# Sequence changes in a minibinder against a Myxococcota Uma2 family endonuclease

The target was a Uma2 family endonuclease from Myxococcota.

Target sequence: MTATAERDRSVRPMTFEEAARLDPNEQPGEIVDGEWIPVTKSTWRHGEITSAINFLLRLYAREHPGWSVSVADPGVKLARNPDRLRGPDVAMVRAERVPTGKGVDGWLDGAPDVAVEVAGDSQTISEMTKKALEYLSAGAQMVWVVDAEPRRLVLFTPPDHVRILGPDDVLEGGDVLPGFSCKVAEMFV

Starting binder sequence: MSEDEFEDLDPEERAERMAELLERALDNPPELREYAEEEGGDDVFDLSFEELERLLDVLDALRAV

Co-folded model of the target and the binder:
């Protein structure tokens, strides 16, 4: 009997601890309903949008102390039993929430305060809505779901509110990001 | 669907219903936006999913195709 965990066993859910021990040369992924789900490489366009959003949020964080902004799919631990691990495209948390450990302890406890998901070519509205609700259920205050085609942002806020923004609309940070304001078109440059 | 029926759905069923409503809204945003503005809001799409369901049902009834 080998010591290697079997990634796709349906009766033995994947845990954070098992995911943290995966070979770093294996394809990155997430834990969804106890299963390891590989992620595909992002397109260049996905990266352009992610970069634009990160730039806007980092500008805000520069002028508003106490925020940390992360990109490139930082691990966030949304639930246990079964474990749920997501990697948002961009995330913001209050600075006191920034994890300082390694492995599992280097991943965020709970959802980011602001989670940003840029939809890939193969992701459906149903998949993105479920993901956004997972973030809200785990404590997110805003979830941005961003599509390139058509150009839009769907804003989810607790408990179950949605706002659909086109390129000419302005996204306001409200009570979550006081003073933040940008035209949605800025995310698509 | 009434408030009581929506609240009685388990979390997975609620997420599926919300996804369905959002998909419908995304298919018809100009008409939904115009109708919601007439109902008295500056933030035409700042709604709960329950409110969105009611507006989509009214829009469907008005379009009658």
């Amino acid at each position: 009997m080998t010591a290697t965990a079997e990634r796709d066993r349906s009766v033995r859910p994947m845990t954070f601890e098992e995911a943290a021990r995966l070979d770093p040369n294996e394809q990155p992924g997430e834990i969804v309903d106890g299963e390891w789900i590989p992620v595909t490489k992002s397109t260049w366009r996905h990266g352009e949008i992610t970069s634009a959003i990160n730039f806007l949020l980092r500008l805000y964080a520069r002028e508003h102390p106490g925020w940390s902004v992360s990109v490139a799919d930082p691990g966030v631990k949304l639930a246990r039993n079964p474990d749920r691990l997501r990697g948002p495209d961009v995330a913001m948390v209050r600075a006191e929430r920034v994890p300082t450990g390694k492995g599992v302890d280097g991943w965020l406890d709970g959802a980011p305060d602001v989670a940003v998901e840029v939809a890939g070519d193969s992701q459906t509205i149903s998949e993105m809505t479920k993901k956004a609700l997972e973030y809200l259920s785990a404590g997110a205050q805003m979830v941005w779901v961003v599509d390139a085609e058509p150009r839009r942002l769907v804003l989810f806020t607790p408990p179950d509110h949605v706002r659909i923004l086109g390129p000419d609309d302005v996204l306001e940070g409200g009570d979550v990001l006081p003073g933040f304001s940008c035209k949605v078109a800025e995310m698509f440059v | 669907m009434s408030e009581d029926e929506f609240e009685d759905l388990d979390p997975e069923e609620r997420a599926e219903r919300m996804a369905e409503l959002l998909e419908r809204a995304l298919d018809n945003p100009p008409e939904l936006r115009e109708y919601a503005e007439e109902e008295g809001g500056d933030d035409v799409f700042d709604l709960s999913f329950e409110e969105l369901e009611r507006l989509l049902d009214v829009l469907d009834a008005l379009r009658a195709v």

All structures and binding outcomes below were predicted by a computer model that assessed the interface, and none was measured.

Round 1. The changes p.Ala19Leu and p.Phe49Trp were made together. Ala19, in binder helix 2, had rested on target Ser126 and Thr129. Phe49, in helix 3, had contacted target Asp160 and Val162, sharing a backbone hydrogen bond with Asp160. With this pair, the binder ended up with weaker predicted binding, and the starting design remained the baseline. The variant could not be placed reliably, perhaps because one or both larger side chains lacked room.

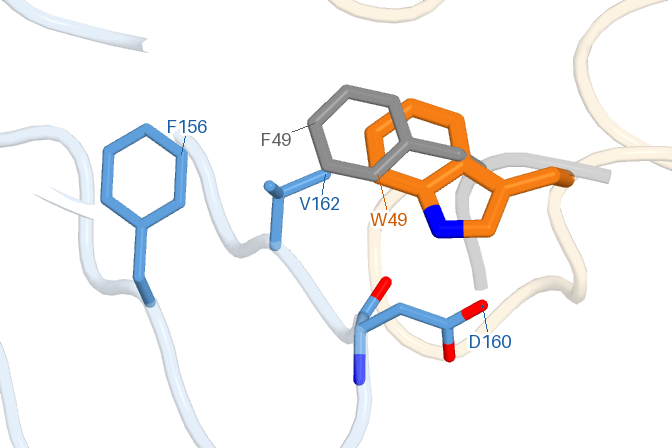
Binder p.Phe49Trp is overlaid on the baseline pose near target Phe156, Asp160 and Val162, with the old side chain gray, the new one orange and target residues blue. Throughout, dashed lines are the polar contacts of just the one model drawn; only those that persist from model to model count as bonds in the text.

Round 2. In helix 2, p.Ala15Leu enlarged a residue that had only grazed target Lys130 and Leu133. By the model's reckoning, the variant bound about as well as the baseline, and it was not carried forward. Leucine settled against both target residues, but the added nonpolar contact brought no evident benefit.

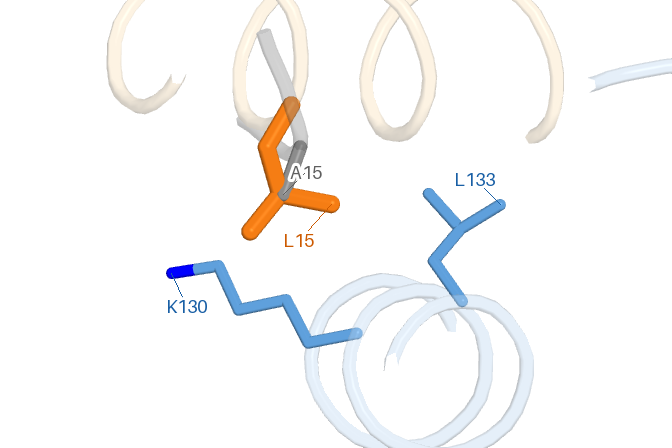
Binder p.Ala15Leu is shown with target Lys130 and Leu133.

Round 3. The change p.Leu52Tyr replaced a helix 3 leucine lying just within reach of target Val162. It left the binder weaker in the prediction and was dropped. No dependable bound structure emerged. A rigid ring with a polar hydroxyl may have fitted poorly into the space that leucine had filled.

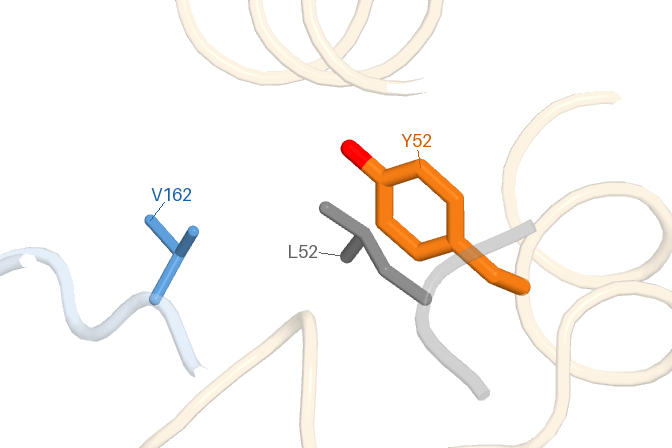
Binder p.Leu52Tyr is shown with target Val162.

Round 4. This round combined p.Leu22Lys, p.Phe45Leu and p.Phe49His. Leu22, in helix 2, had lain against target Val154, Phe156 and Ile164. Phe45, in the loop before helix 3, had touched target Ile164, and Phe49 had met target Asp160 and Val162. The variant showed reduced predicted binding and was discarded. Its position on the target was uncertain. Placing a charged lysine on a hydrophobic patch was a plausible cause, although the three effects could not be separated.

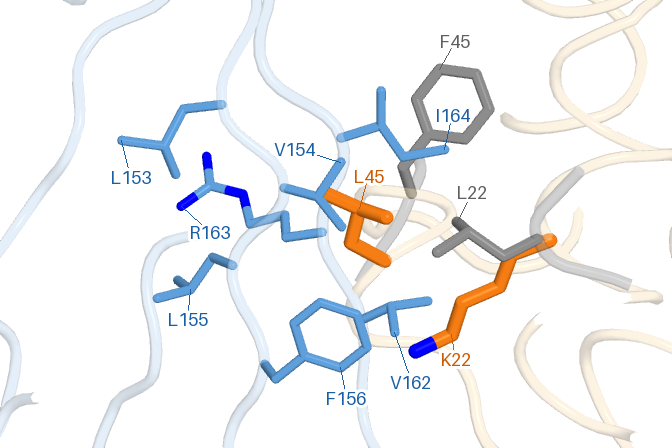
Binder p.Leu22Lys and p.Phe45Leu are overlaid on the baseline pose near target Val154, Phe156, Val162 and Ile164.

Round 5. The single change p.Ala19Gln altered the helix 2 alanine facing target Ser126 and Thr129. With glutamine there, the binder ended up binding worse in the model, so alanine stayed. The complex was too uncertain to assign contacts. A methyl group probably allowed a close approach to the target helix that the longer, polar side chain obstructed.

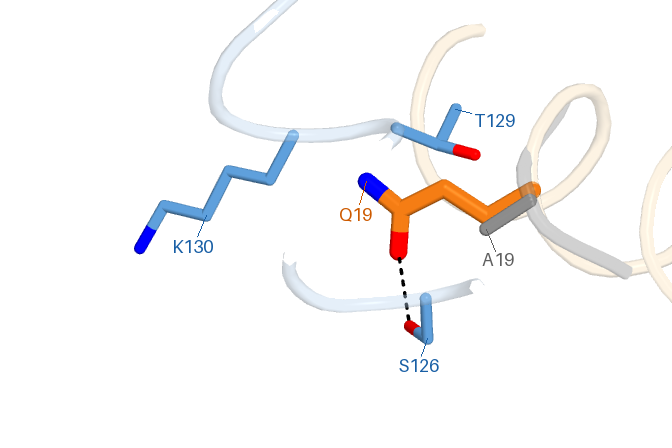
Binder p.Ala19Gln is shown with target Ser126, Thr129 and Lys130.

Round 6. Helix 2 received p.Leu22Val and p.Pro29Leu. Leu22 had contacted target Val154, Phe156 and Ile164, whereas Pro29 had no consistent partner. The model judged this variant a stronger binder, and it became the baseline. Val22 now lay against target Ile125, Thr129 and Phe156, Leu29 covered target Ile164, and binder Arg33 gained a hydrogen bond to the backbone of that isoleucine. Replacing proline may have steadied the helix while extending its hydrophobic face, but neither change was tested alone.

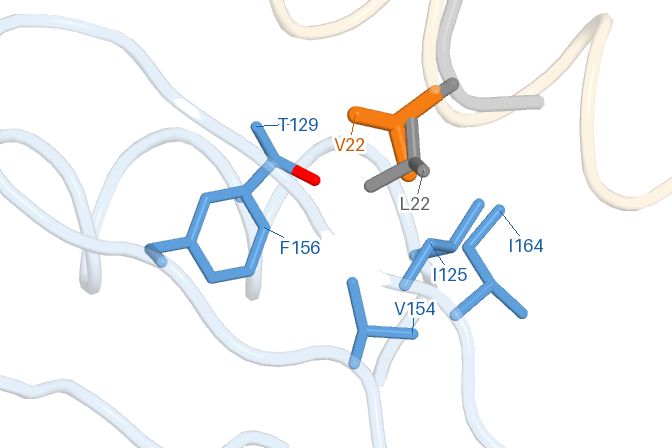
Binder p.Leu22Val is shown with target Ile125, Thr129, Val154, Phe156 and Ile164.

Round 7. The changes were p.Arg33Phe in helix 2 and p.Asp46Lys in the loop. Arg33 had bonded to the backbone of target Ile164 and formed a salt bridge with target Asp169. Asp46 had hydrogen-bonded to target His161 and leaned on target Arg163. The pair left predicted binding weaker and was not retained. No trustworthy arrangement was obtained. Phenylalanine could not supply arginine's polar bonds, and lysine may have been repelled by target Arg163, so either could have contributed.

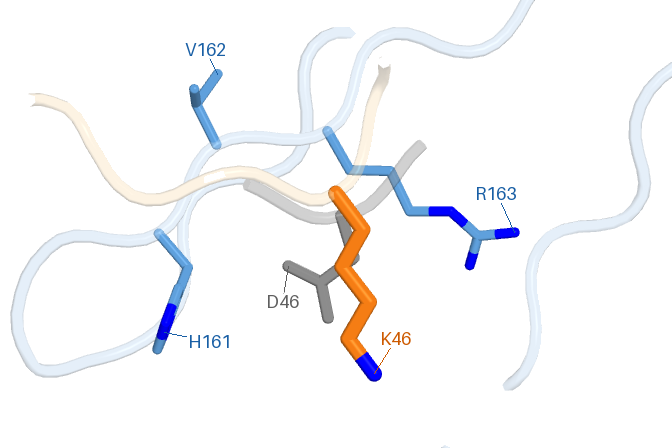
Binder p.Asp46Lys is shown with target His161, Val162 and Arg163.

Round 8. Here p.Glu16Asp accompanied p.Val44Gln. Glu16, in helix 2, had formed a salt bridge with target Lys130, and loop residue Val44 had touched target Leu165 and Asp169. The variant showed essentially unchanged binding in the model, and the baseline stood. Both new residues preserved those contacts, consistent with some tolerance at these positions. Binder Asp46 also gained a salt bridge with target Arg163, without apparent net benefit.

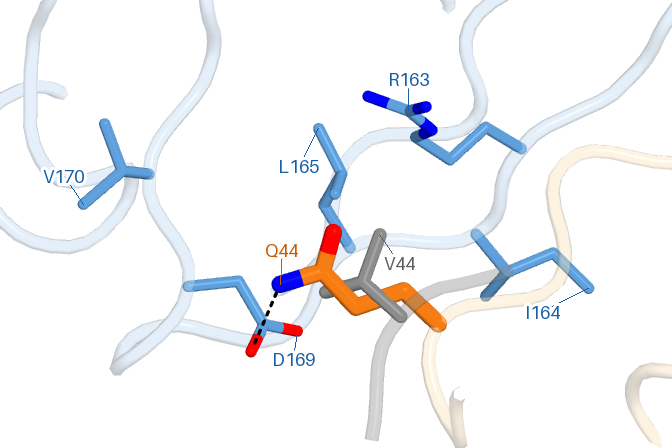
Binder p.Val44Gln is shown with target Arg163, Leu165 and Asp169.

Round 9. This variant carried p.Leu26His, p.Arg33His and p.Asp46Thr. Leu26, in helix 2, had nestled among target Ile125, Arg152 and Ile164. Arg33 had engaged target Ile164 and Asp169, and Asp46 had met target His161 and Arg163. With all three changes, the binder ended up with far weaker predicted binding, and none was kept. Its placement was unresolved. Poorer hydrophobic packing at position 26 and the removal of two charged side chains were all possible contributors.

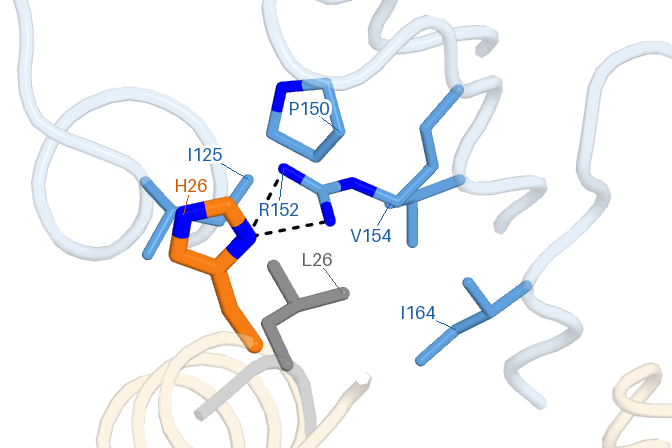
Binder p.Leu26His is shown with target Ile125, Arg152, Val154 and Ile164.

Round 10. The loop received p.Val44Asp and p.Leu47Tyr. Val44 had contacted target Leu165 and Asp169, while Leu47 had paired, backbone to backbone, with target Val162. By the model's estimate, the variant bound more strongly than the baseline and replaced it. Asp44 made a backbone hydrogen bond with target Arg163. Tyr47 kept the pairing and added a backbone hydrogen bond with target His161. The loop may thus have fitted the target strand more closely, with aspartate complementing the nearby positive charge, though the individual contributions were unknown.

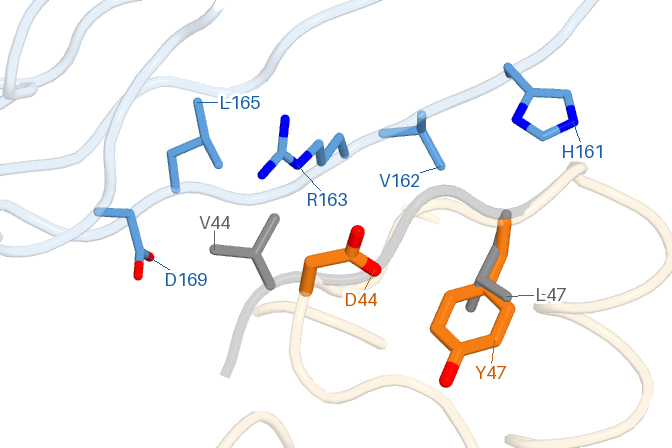
Binder p.Val44Asp and p.Leu47Tyr are shown with target His161, Val162, Arg163, Leu165 and Asp169.

Round 11. The change p.Asp46Pro replaced the loop aspartate that had hydrogen-bonded to target His161 and rested on target Arg163. It left the binder with lower predicted affinity and was set aside. Proline only brushed target His161, Val162 and Arg163. In this loop sequence, it apparently offered too little packing to repay the lost hydrogen bond.

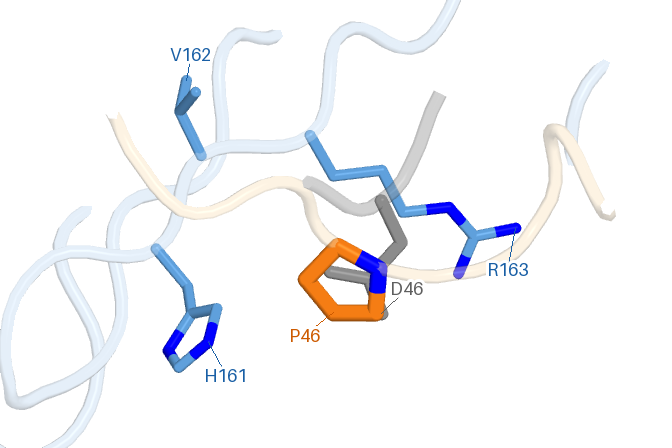
Binder p.Asp46Pro is shown with target His161, Val162 and Arg163.

Round 12. Adjacent loop positions received p.Phe45Trp and p.Asp46Glu. Phe45 by then only skimmed target Val162, Arg163 and Ile164, while Asp46 still engaged target His161 and Arg163. The variant showed reduced computed binding and was not adopted. Tryptophan made the same marginal contacts despite its size. Glutamate touched both of aspartate's partners but lacked the hydrogen bond, possibly because its extra methylene displaced the carboxylate. Either change could have caused the decline.

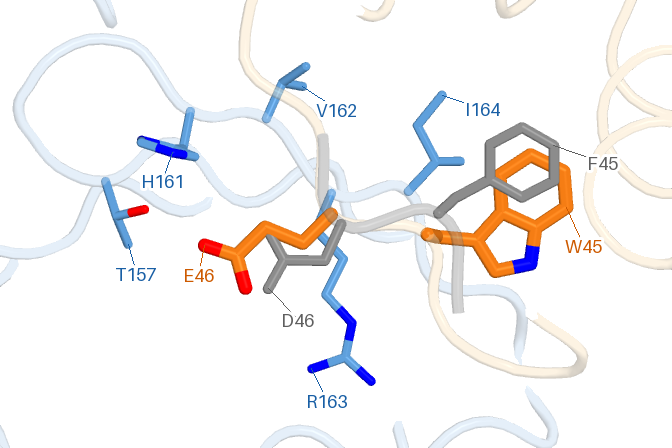
Binder p.Phe45Trp and p.Asp46Glu are shown with target His161, Val162, Arg163 and Ile164.

Round 13. In helix 2, p.Ala19Asn replaced the alanine then seated against target Ser126, Thr129 and Lys130. With asparagine, the binder ended up binding far worse in the prediction, and the baseline was kept. The model found no convincing placement. Taken with the glutamine variant and, less directly, the leucine variant, this suggested a site too tight for larger side chains.

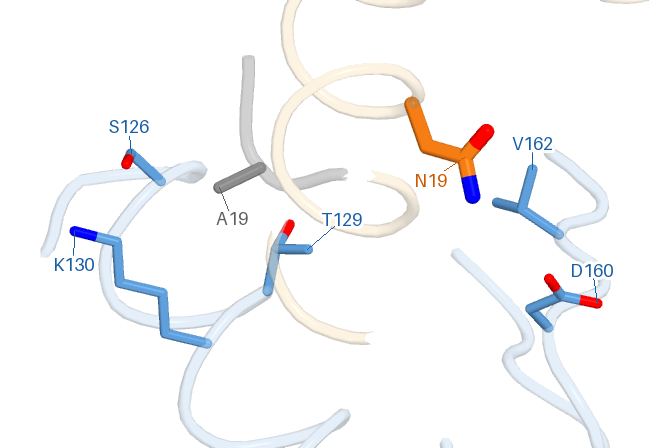
Binder p.Ala19Asn is overlaid on the baseline pose near target Ser126, Thr129 and Lys130.

Round 14. This round paired p.Asp46Leu with p.Phe49Leu. Asp46 had engaged target His161 and Arg163. Phe49 had lain against target Phe156, Asp160 and Val162, with a backbone bond to Asp160. By the model's reckoning, the variant was a far weaker binder than the baseline, and it was discarded. Its contacts could not be established. Loss of the loop's polar side chain, of the aromatic surface in helix 3, or of both may have been responsible.

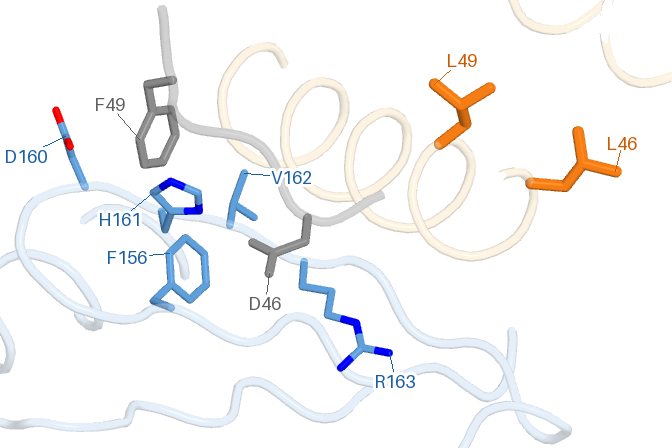
Binder p.Asp46Leu and p.Phe49Leu are overlaid on the baseline pose near target Phe156, Asp160, His161, Val162 and Arg163.

Round 15. The lone change p.Asp46Trp replaced the same loop aspartate beside target His161 and Arg163. It left predicted binding far weaker and was dropped. No reliable complex was obtained. The decline exceeded that with proline, suggesting that the bulky indole crowded the target strand in addition to removing aspartate's hydrogen bond.

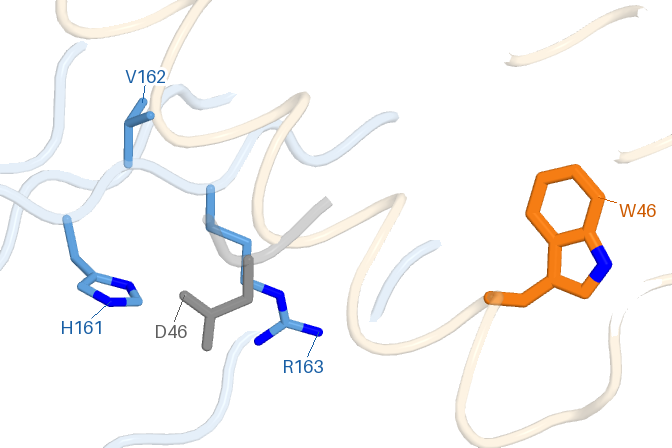
Binder p.Asp46Trp is overlaid on the baseline pose near target His161, Val162 and Arg163.

Round 16. The changes were p.Leu26Phe, p.Phe45Asn and p.Phe49Val. Leu26 had sat among target Ile125, Arg152, Val154 and Ile164. Phe45 had grazed the target strand from Val162 to Ile164, and Phe49 had contacted target Phe156, Asp160 and Val162. The variant showed greatly reduced predicted binding and was not retained. Its orientation remained uncertain. Crowding at position 26 or reduced packing at position 49 was plausible, but no single change could be blamed.

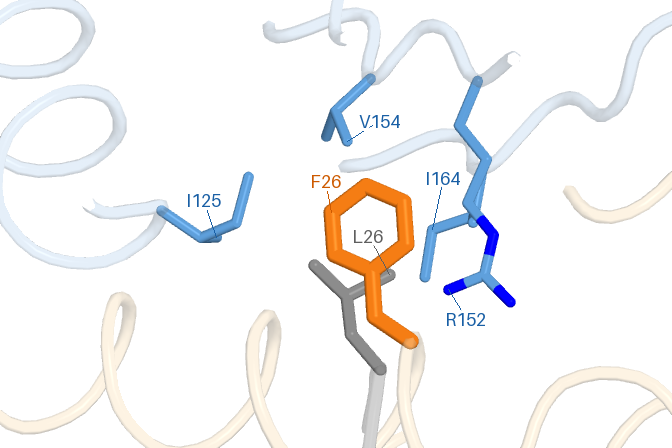
Binder p.Leu26Phe is shown with target Ile125, Arg152, Val154 and Ile164.

Round 17. The loop received p.Asp43Pro, p.Phe45Glu and p.Asp46Pro. Asp43 had no persistent contact in the baseline, Phe45 had only skimmed target Val162 to Ile164, and Asp46 had bonded to target His161 and touched target Arg163. With this set, the binder ended up with far stronger predicted binding and became the baseline. Pro43 and Glu45 lightly touched target Arg163, while Pro46 brushed target Thr157 and His161 to Arg163. Binder Phe6 gained contact with target Asp160, as did binder Ala15 with target Lys130 and Leu133. Binder Val22 lost target Thr129, and binder Phe49 lost both target Phe156 and its backbone bond to target Asp160. These contacts did not readily explain so large a gain. Since p.Asp46Pro alone had been unfavorable, context evidently mattered: two prolines may have preorganized the loop, with glutamate maintaining negative charge near target Arg163.

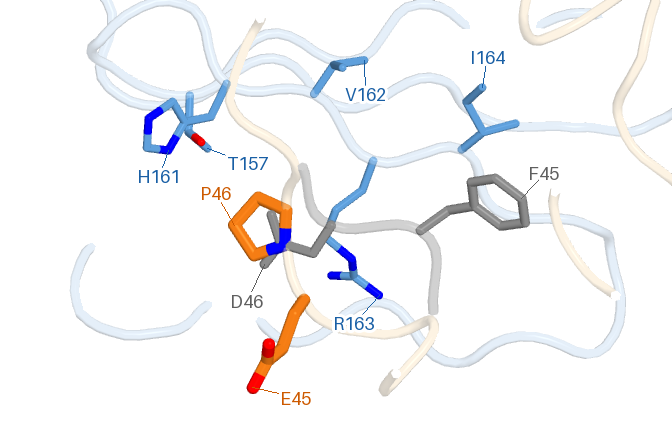
Binder p.Phe45Glu and p.Asp46Pro are shown with target Thr157, His161, Val162, Arg163 and Ile164.

Round 18. The change p.Gly41Tyr replaced a loop glycine that had no lasting contact with the target. The model judged the variant a stronger binder than the baseline, and it was adopted. Tyr41 likewise made no sustained contact. Binder Pro46 settled onto target Val162, while binder Ala15 lost target Leu133. The benefit was probably indirect, perhaps arising from reduced loop flexibility.

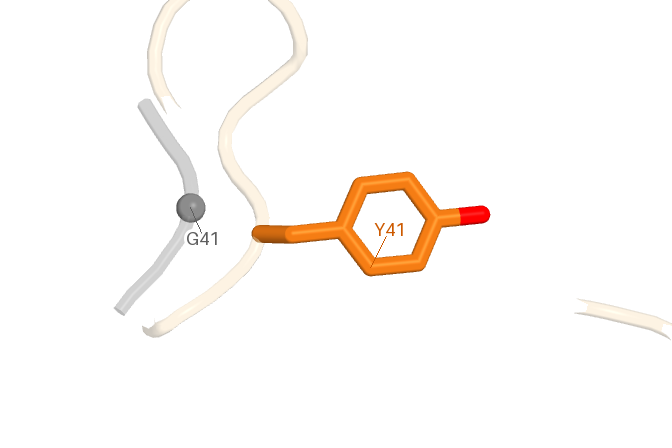
Binder p.Gly41Tyr is shown, with no target residue near enough to be drawn.

The round 18 design was the best overall and was predicted to bind far better than the starting design, through a confidently modelled interface. It carried p.Leu22Val, p.Pro29Leu, p.Gly41Tyr, p.Asp43Pro, p.Val44Asp, p.Phe45Glu, p.Asp46Pro and p.Leu47Tyr.

Final binder sequence: MSEDEFEDLDPEERAERMAELVERALDNLPELREYAEEEGYDPDEPYSFEELERLLDVLDALRAV

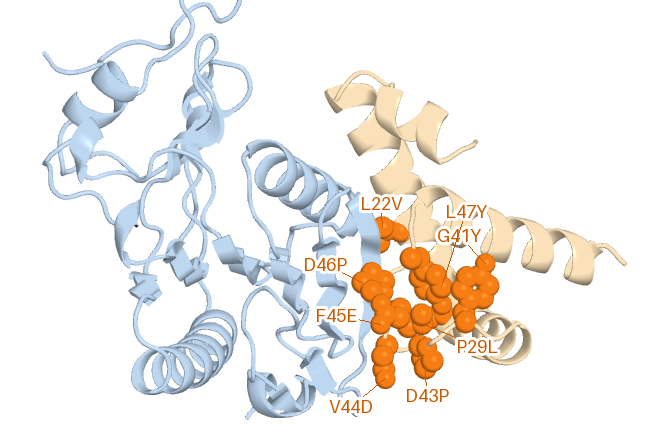
The whole final complex is shown with the target pale blue, the binder pale orange and side chains that differ from the start as orange spheres.

Overall, the predictions favored a compact hydrophobic face on binder helix 2. Met18, Val22, Leu26 and Leu29 covered target Ile125, Leu133, Phe156 and Ile164, while the small Ala19 fitted against target Ser126, Thr129 and Lys130. Around this face, binder Arg14, Glu16 and Arg33 formed salt bridges with target Asp160, Lys130 and Asp169, respectively.

Along the target strand from His161 to Arg163, the predictions favored an acidic and probably stiffened binder loop. Tyr47 paired its backbone with target Val162, Asp44 formed a salt bridge with target Arg163, and Pro43, Glu45 and Pro46 were favored as a set, with tyrosine preferred to glycine at position 41. They disfavored larger residues at binder position 19, tyrosine at 52, and tryptophan or an unaccompanied proline at 46. Lysine at 22 and replacements of Leu26, Arg33 or Phe49 also appeared best avoided, although that evidence came only from combined changes.